# Fitting a helical minibinder to an HNH nuclease domain-containing protein

An arginine sits in a loop just beyond a helix in the target, a bacterial HNH nuclease domain-containing protein, and offers a positive charge to an 89-residue minibinder. That helix and the segments around it form the binding site. All complexes described here are models, so every binding outcome is a prediction rather than a measurement.

Target sequence: MVRYGSPQTVLPRLGQGSFRVMVTDAYQRRCAVTQERTLPALEASHIKPYSDNGPHKIENGILLRSDIHRLFDNGYVTITTDLTFEVSNRIKEEFENGRDYYALNGRRILVPRNSIFRPSPEFITWHNENKYLG

Starting binder sequence: STQAAKEAANLSPEVRETVRKLYGRNLVDAEDFIEQAENTKDKEEKRRATANARWLVRQLEDALIDLPGQDSSEKDALKARVEKLEAEQ

Co-folded model of the target and the binder:
Amino acid sequence: MVRYGSPQTVLPRLGQGSFRVMVTDAYQRRCAVTQERTLPALEASHIKPYSDNGPHKIENGILLRSDIHRLFDNGYVTITTDLTFEVSNRIKEEFENGRDYYALNGRRILVPRNSIFRPSPEFITWHNENKYLG
Amino acid sequence: STQAAKEAANLSPEVRETVRKLYGRNLVDAEDFIEQAENTKDKEEKRRATANARWLVRQLEDALIDLPGQDSSEKDALKARVEKLEAEQ
Repeated sequence: MVRYGSPQTVLPRLGQGSFRVMVTDAYQRRCAVTQERTLPALEASHIKPYSDNGPHKIENGILLRSDIHRLFDNGYVTITTDLTFEVSNRIKEEFENGRDYYALNGRRILVPRNSIFRPSPEFITWHNENKYLG
Repeated sequence: STQAAKEAANLSPEVRETVRKLYGRNLVDAEDFIEQAENTKDKEEKRRATANARWLVRQLEDALIDLPGQDSSEKDALKARVEKLEAEQ
């Protein structure tokens, strides 16, 4: 039995395939950061990575353009608990580039219309504390 | 893989039903783009519709990971039509 509409609602666990399909649908086939709609460039991303025991749950999912997904997994970008996009100073320091990514810094992200599908503060905080390079 | 098989076996009936509905919707969407691509003389429209169809076929394949008993013959037929359209371009 799945319950929706409260902060304590337990959302169902998904499989690998359903995670990809349901996250893509929840974000309306758009990148959460750039609103990119070039579909082959989009990936359903775990906020807390599966390899770090992040679950296949929709609130641990976010739809990202592939380059942003790679930066996110490597800690060069993150999202905040206020649902904004944040870009690490490490991009400029290490690669002397990143103008297009810095232009996105501070942007409010697109979130699912159903509020219980939004990124969970638990997984966001994990990423901020364990992956993001600051 | 063994992990994916374990996850698929443990999905709730509600999750499976949701995935089947999305699969069915994506089948309809993919066929619509394929028909658009097959019936147009506009090269840009054909290219765009073909690309959207290809991406939807990928979504169908992802859904099937978690639907082990689902008949895939409709998806296979759509995939073949997309491949033909791509070869024409």

The binder's second and third helices lie against the target helix, from Gly17 toward the arginine, Arg29, while its first helix reaches target Tyr50. Each mutant carries substitutions in the binder and is compared with the parent, the best design up to that point.

## Around the target's Arg29 and Tyr50

Asn26Asp in helix 2 and Leu56Met in helix 3 together give a large predicted gain in binding. The hydrogen bond from Asn26 to target Arg29 becomes a salt bridge, and Met56 rests against the same arginine, which leucine only grazed. Binder Phe33 also gains contact with target Leu39. A carboxylate plausibly suits the arginine's charge and a flexible methionine its long side chain, but neither substitution is tested alone. This mutant becomes the parent.

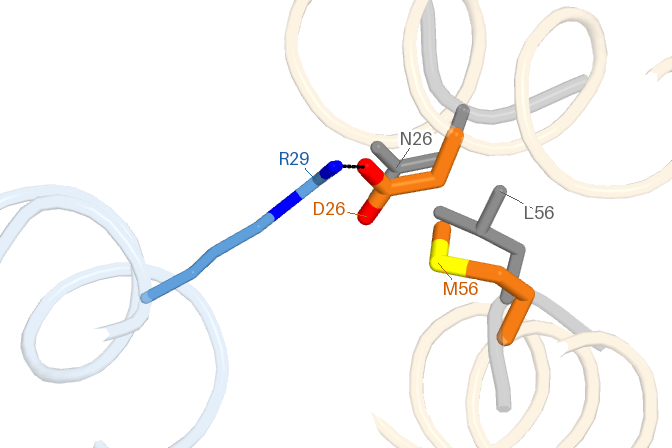
Asn26Asp and Leu56Met beside target Arg29, with old side chains gray, new ones orange and target residues blue. Only one of the repeated predictions is pictured each time, with dashes for its possible hydrogen bonds; only those that persist from model to model count as bonds in the text.

Gln3His, in helix 1, leaves predicted affinity about the same. The parent's glutamine only brushes target Tyr50, and histidine makes no lasting contact. Binder Glu7 loses its hydrogen bond to Tyr50 while binder Asp62 picks up target Gly17. Position 3 seems to contribute little, and the parent is kept.

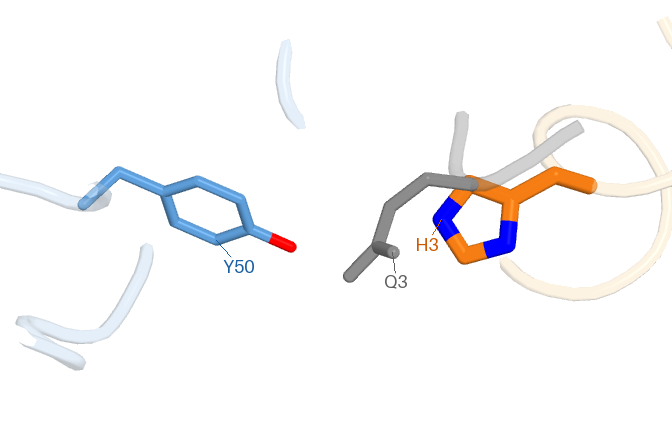
Gln3His near target Tyr50.

## The target helix and the Leu39–Pro40 patch

Asp66Val, in helix 3, is predicted to diminish binding sharply. Asp66 nestles against target Gly15, Gly17 and Ser18, hydrogen bonding to the backbone of Gly17 and Ser18 and to the serine's side chain. The first turn of a helix exposes backbone NH groups, which an aspartate can cap and a valine cannot. That probably explains the loss, although the mutant has no reliable modeled placement to inspect.

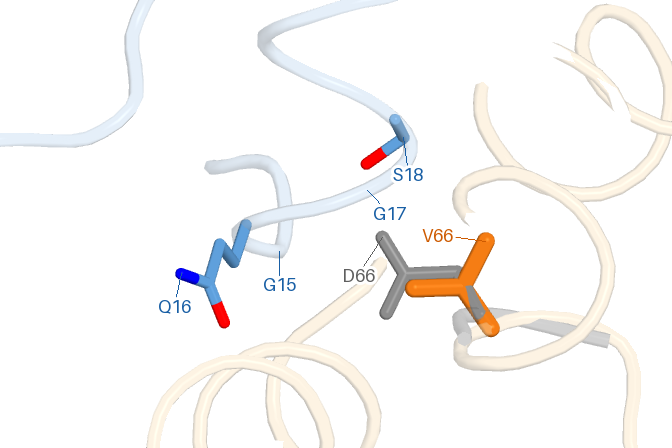
Asp66Val laid onto the parent's pose, with target Gly15 through Ser18.

With Phe33Val in helix 2 and Ala51Phe in helix 3, the design ranks far lower. In the parent, Phe33 leans on target Leu39 and Ala51 just reaches target Pro40. The mutant's binding geometry is uncertain, so lost hydrophobic contact at 33, crowding at 51, or both could be responsible.

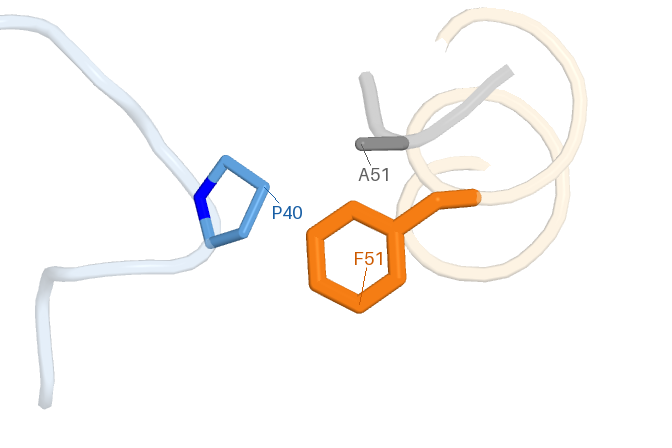
Ala51Phe next to target Pro40.

Asp62Ala, in helix 3, is predicted to improve binding. Alanine gives up a salt bridge with target Arg20 but still lies against that residue. Elsewhere, binder Val19 gains contact with target Val21, and binder Trp55 loses contact with target Arg29. The salt bridge may not have repaid the cost of stripping water from the aspartate, or the smaller side chain may let the helices settle better. This mutant is the new parent.

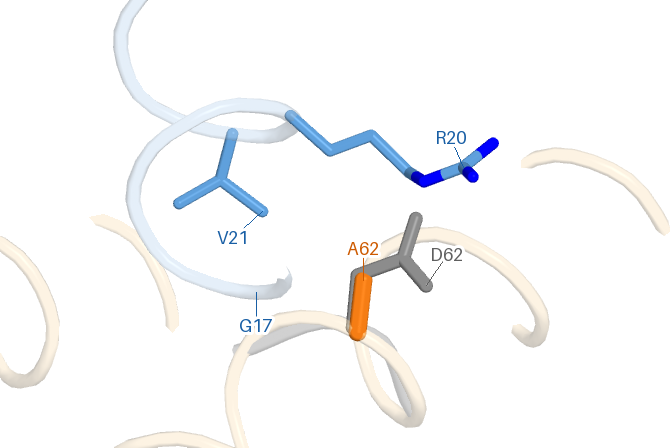
Asp62Ala with target Gly17, Arg20 and Val21.

Predicted affinity falls steeply with Asp66Ala. Alanine only skims target Ser18, and the aspartate's hydrogen bonds are gone. A new contact between binder Ala62 and target Gly17 does not compensate. Since a small side chain fares badly here, as the branched valine does, missing polar bonds are a likelier cause than crowding.

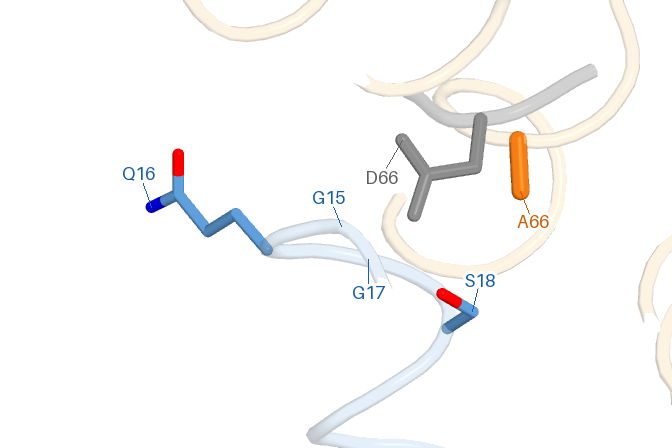
Asp66Ala facing target Gly15 through Ser18.

Ala51Val brings a predicted loss. Valine makes fuller contact with target Pro40 than alanine does, so the contacts alone do not explain the result. Together with the earlier mutant containing Phe51, it suggests that this position prefers a small residue.

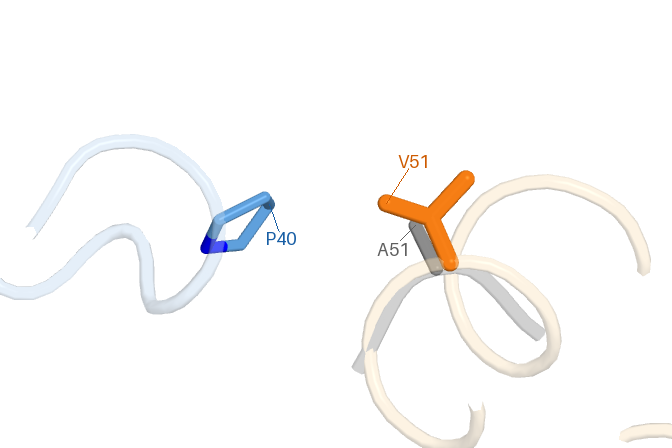
Ala51Val beside target Pro40.

## The Pro12–Leu14 loop and the adjoining helix

Val15His, in helix 2, is predicted to impair binding. Valine sits against target Pro12 and Leu14, whereas histidine keeps only Leu14. The effects spread: binder Gln59 and Asp66 gain hydrogen bonds to target Thr24 and the Gly15 backbone, respectively, but binder Val19 loses target Val21 and Asp66 fits less closely against target Gly17. The larger, more polar ring may shift how the binder sits.

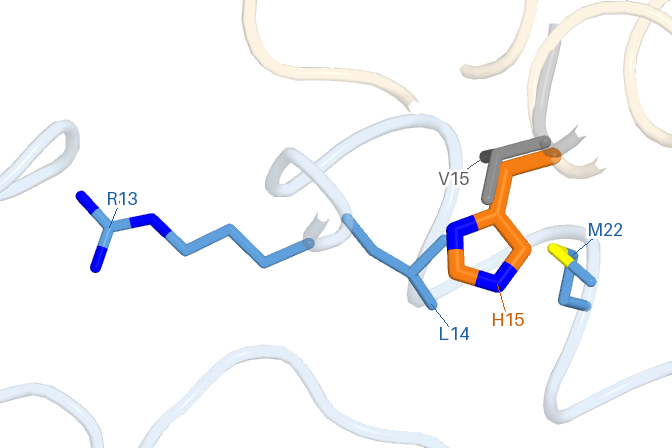
Val15His with target Arg13, Leu14 and Met22, the parent laid onto the mutant's pose.

Combining Val15Trp with Asp66His produces a large predicted loss. No dependable arrangement of the complex emerges. Tryptophan is bulky for the place valine occupies on the target loop, and histidine lacks the carboxylate that caps the target helix. Other mutants show both positions to be sensitive, so either substitution could contribute.

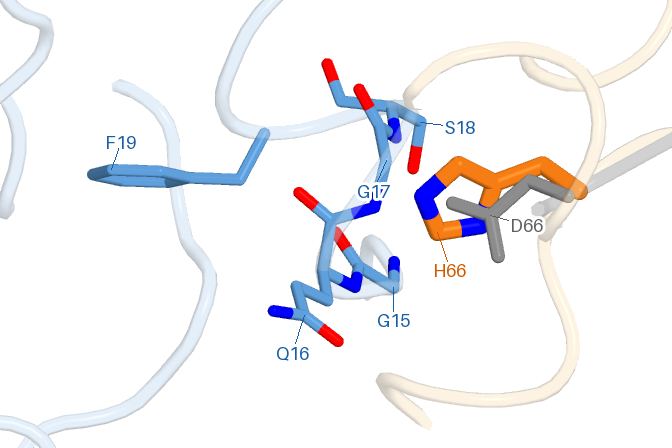
Asp66His superimposed on the parent's pose, with target Gly15 through Phe19.

The helix 2 pair Val19Ala and Arg25Tyr ranks far below the parent. Val19 normally touches target Ser18 and Val21, while Arg25 forms a salt bridge with target Asp25 despite lying near the like-charged target Arg29. The mutant cannot be placed with confidence. It sheds both nonpolar surface and a charge, and their effects cannot be separated.

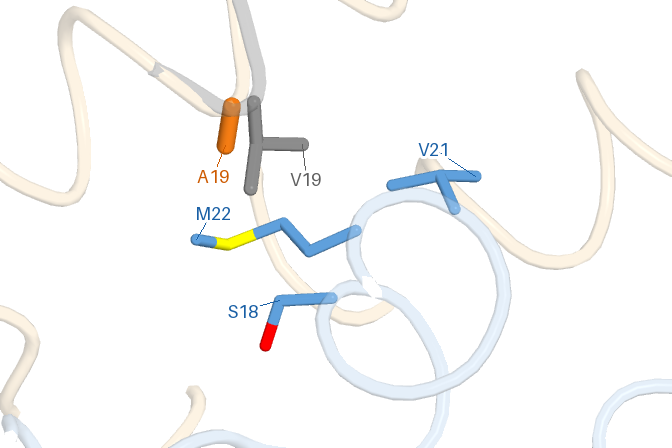
Val19Ala laid onto the parent's pose, near target Ser18, Val21 and Met22.

Ala63Arg, in helix 3, is predicted to diminish binding greatly. Alanine makes only glancing contact with target Val21, and the arginine mutant has no well-defined binding mode. A long, charged side chain probably fits poorly next to that nonpolar residue. Light contact need not mean spare room.

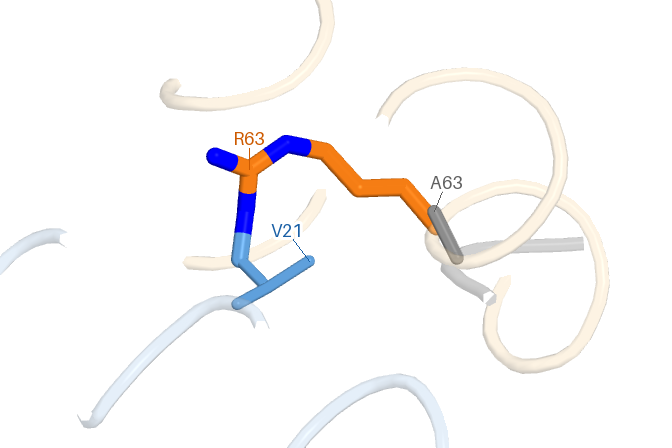
Ala63Arg opposite target Val21.

When Ala62Asp is paired with Ile65Pro, predicted affinity drops heavily. In the parent, Ala62 meets target Arg20 and Ile65 covers target Gly17, but the mutant's contacts are unresolved. Restoring aspartate undoes an earlier gain, and proline, which lacks a backbone NH, may also distort helix 3 right beside binder Asp66.

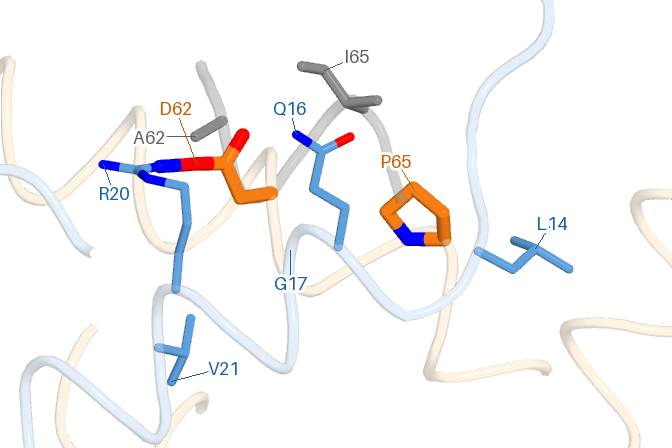
Ala62Asp and Ile65Pro with target Leu14, Gln16, Gly17, Arg20 and Val21.

## Between the target's Arg29 and Leu39

Phe33Leu with Met56Leu is predicted to impair binding severely. Leu33 does not hold the phenylalanine's contact with target Leu39, and Leu56 scarcely reaches target Arg29. Binder Trp55 regains that arginine, while binder Val19 loses target Val21. Binder Asp26 is still present, which suggests that charge pairing needs the support of nonpolar contacts in this region.

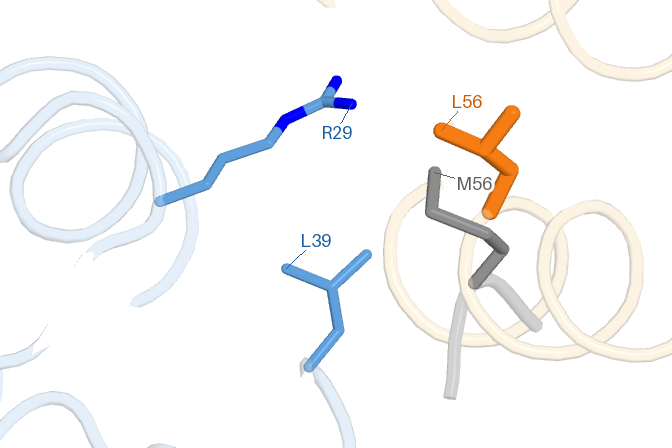
Met56Leu with target Arg29 and Leu39.

A mutant carrying Phe33Met and, in helix 3, Asn52Gln ranks much lower. Neither new side chain keeps a stable target contact, whereas Phe33 met target Leu39 and Asn52 brushed target Leu39 and Pro40. Binder Asp66 adds a hydrogen bond to the target's Gly15 backbone, but binder Val19 again loses target Val21. Every mutant lacking Phe33 fares poorly, hinting that its ring matters, though each has another substitution too.

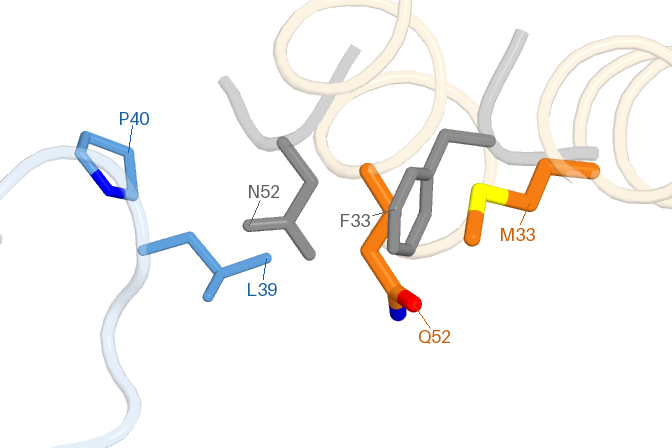
Phe33Met and Asn52Gln near target Leu39 and Pro40.

## Where the target loop enters the helix

Val15Leu lowers predicted affinity. Like histidine, leucine retains target Leu14 and loses Pro12. Binder Ala62 gains target Gly17, but binder Val19 parts from target Val21, and hydrogen bonds disappear from binder Glu7 to target Tyr50 and from binder Asp66 to the target's Gly17 backbone. Hydrophobicity alone seems insufficient at position 15, where valine's compact shape may be what fits.

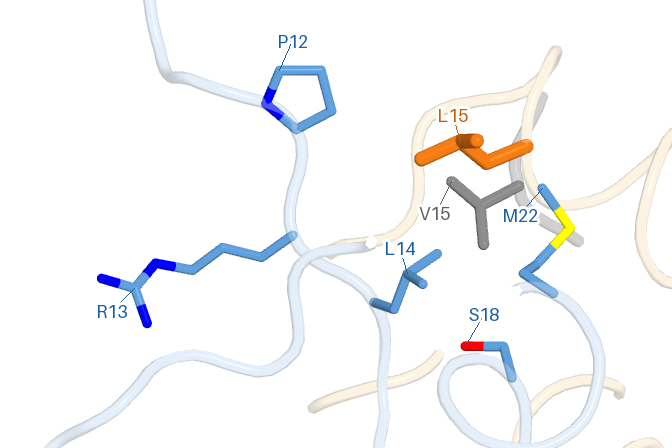
Val15Leu among target Pro12, Arg13, Leu14, Ser18 and Met22.

Leu11Thr, in the loop after helix 1, and Asp66Glu together bring a large predicted loss. Thr11 gives up leucine's contact with target Leu14 and only grazes target Gly15. Glu66 preserves the backbone hydrogen bonds to target Gly17 and Ser18 but loses the bond to the serine's side chain. Binder Val19 and Ile65 also lose target Val21 and Gly17, respectively. The smaller loop residue, the longer acid, or both may be responsible, and the parent stays.

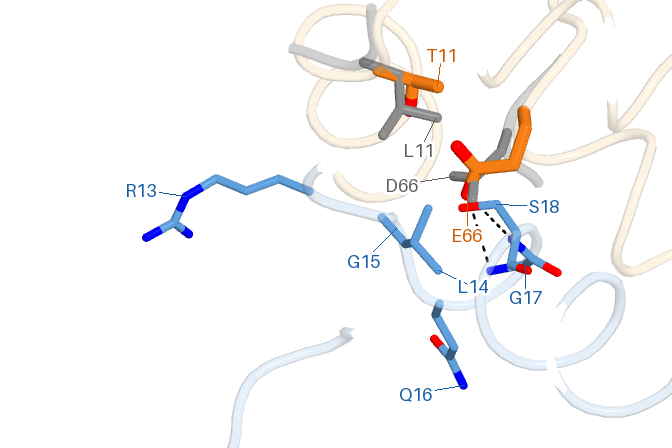
Asp66Glu and Leu11Thr along target Arg13 through Ser18.

## The whole interface

The best design carries Asn26Asp, Leu56Met and Asp62Ala. It ranks far higher than the starting binder, and its interface is modeled with confidence.

Final binder sequence: STQAAKEAANLSPEVRETVRKLYGRDLVDAEDFIEQAENTKDKEEKRRATANARWMVRQLEAALIDLPGQDSSEKDALKARVEKLEAEQ

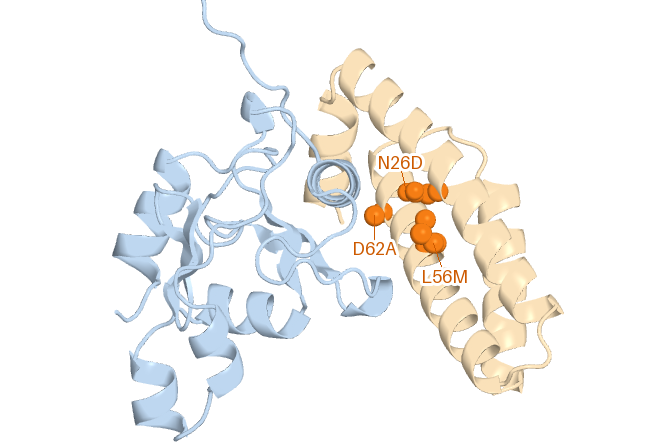
The final complex, with the target pale blue, the binder pale orange and the side chains changed by Asn26Asp, Leu56Met and Asp62Ala as orange spheres.

The predictions favor a binder with polar anchors at both ends of the target helix. Binder Asp66 caps the start at target Gly17 and Ser18. Beyond the far end, binder Asp26 and Asp29 pair with target Arg29, with binder Met56 alongside and binder Arg25 bridging to target Asp25.

Around these anchors, they favor closely fitted nonpolar side chains: binder Leu11 and a compact Val15 on the target's Pro12–Leu14 loop, binder Val19, Leu22 and Ile65 along the target helix, and the binder's aromatic Phe33 and Trp55 at target Leu39. Alanine is the preferred residue among those tried at binder positions 51, 62 and 63.

The evidence is clearest at binder positions 15, 51, 62, 63 and 66, where single substitutions change the predicted outcome. The other preferences rest on paired substitutions or modeled contacts alone. The predictions argue against replacing Asp66, enlarging Val15 or those alanines and, less directly, removing Phe33 or putting proline into helix 3.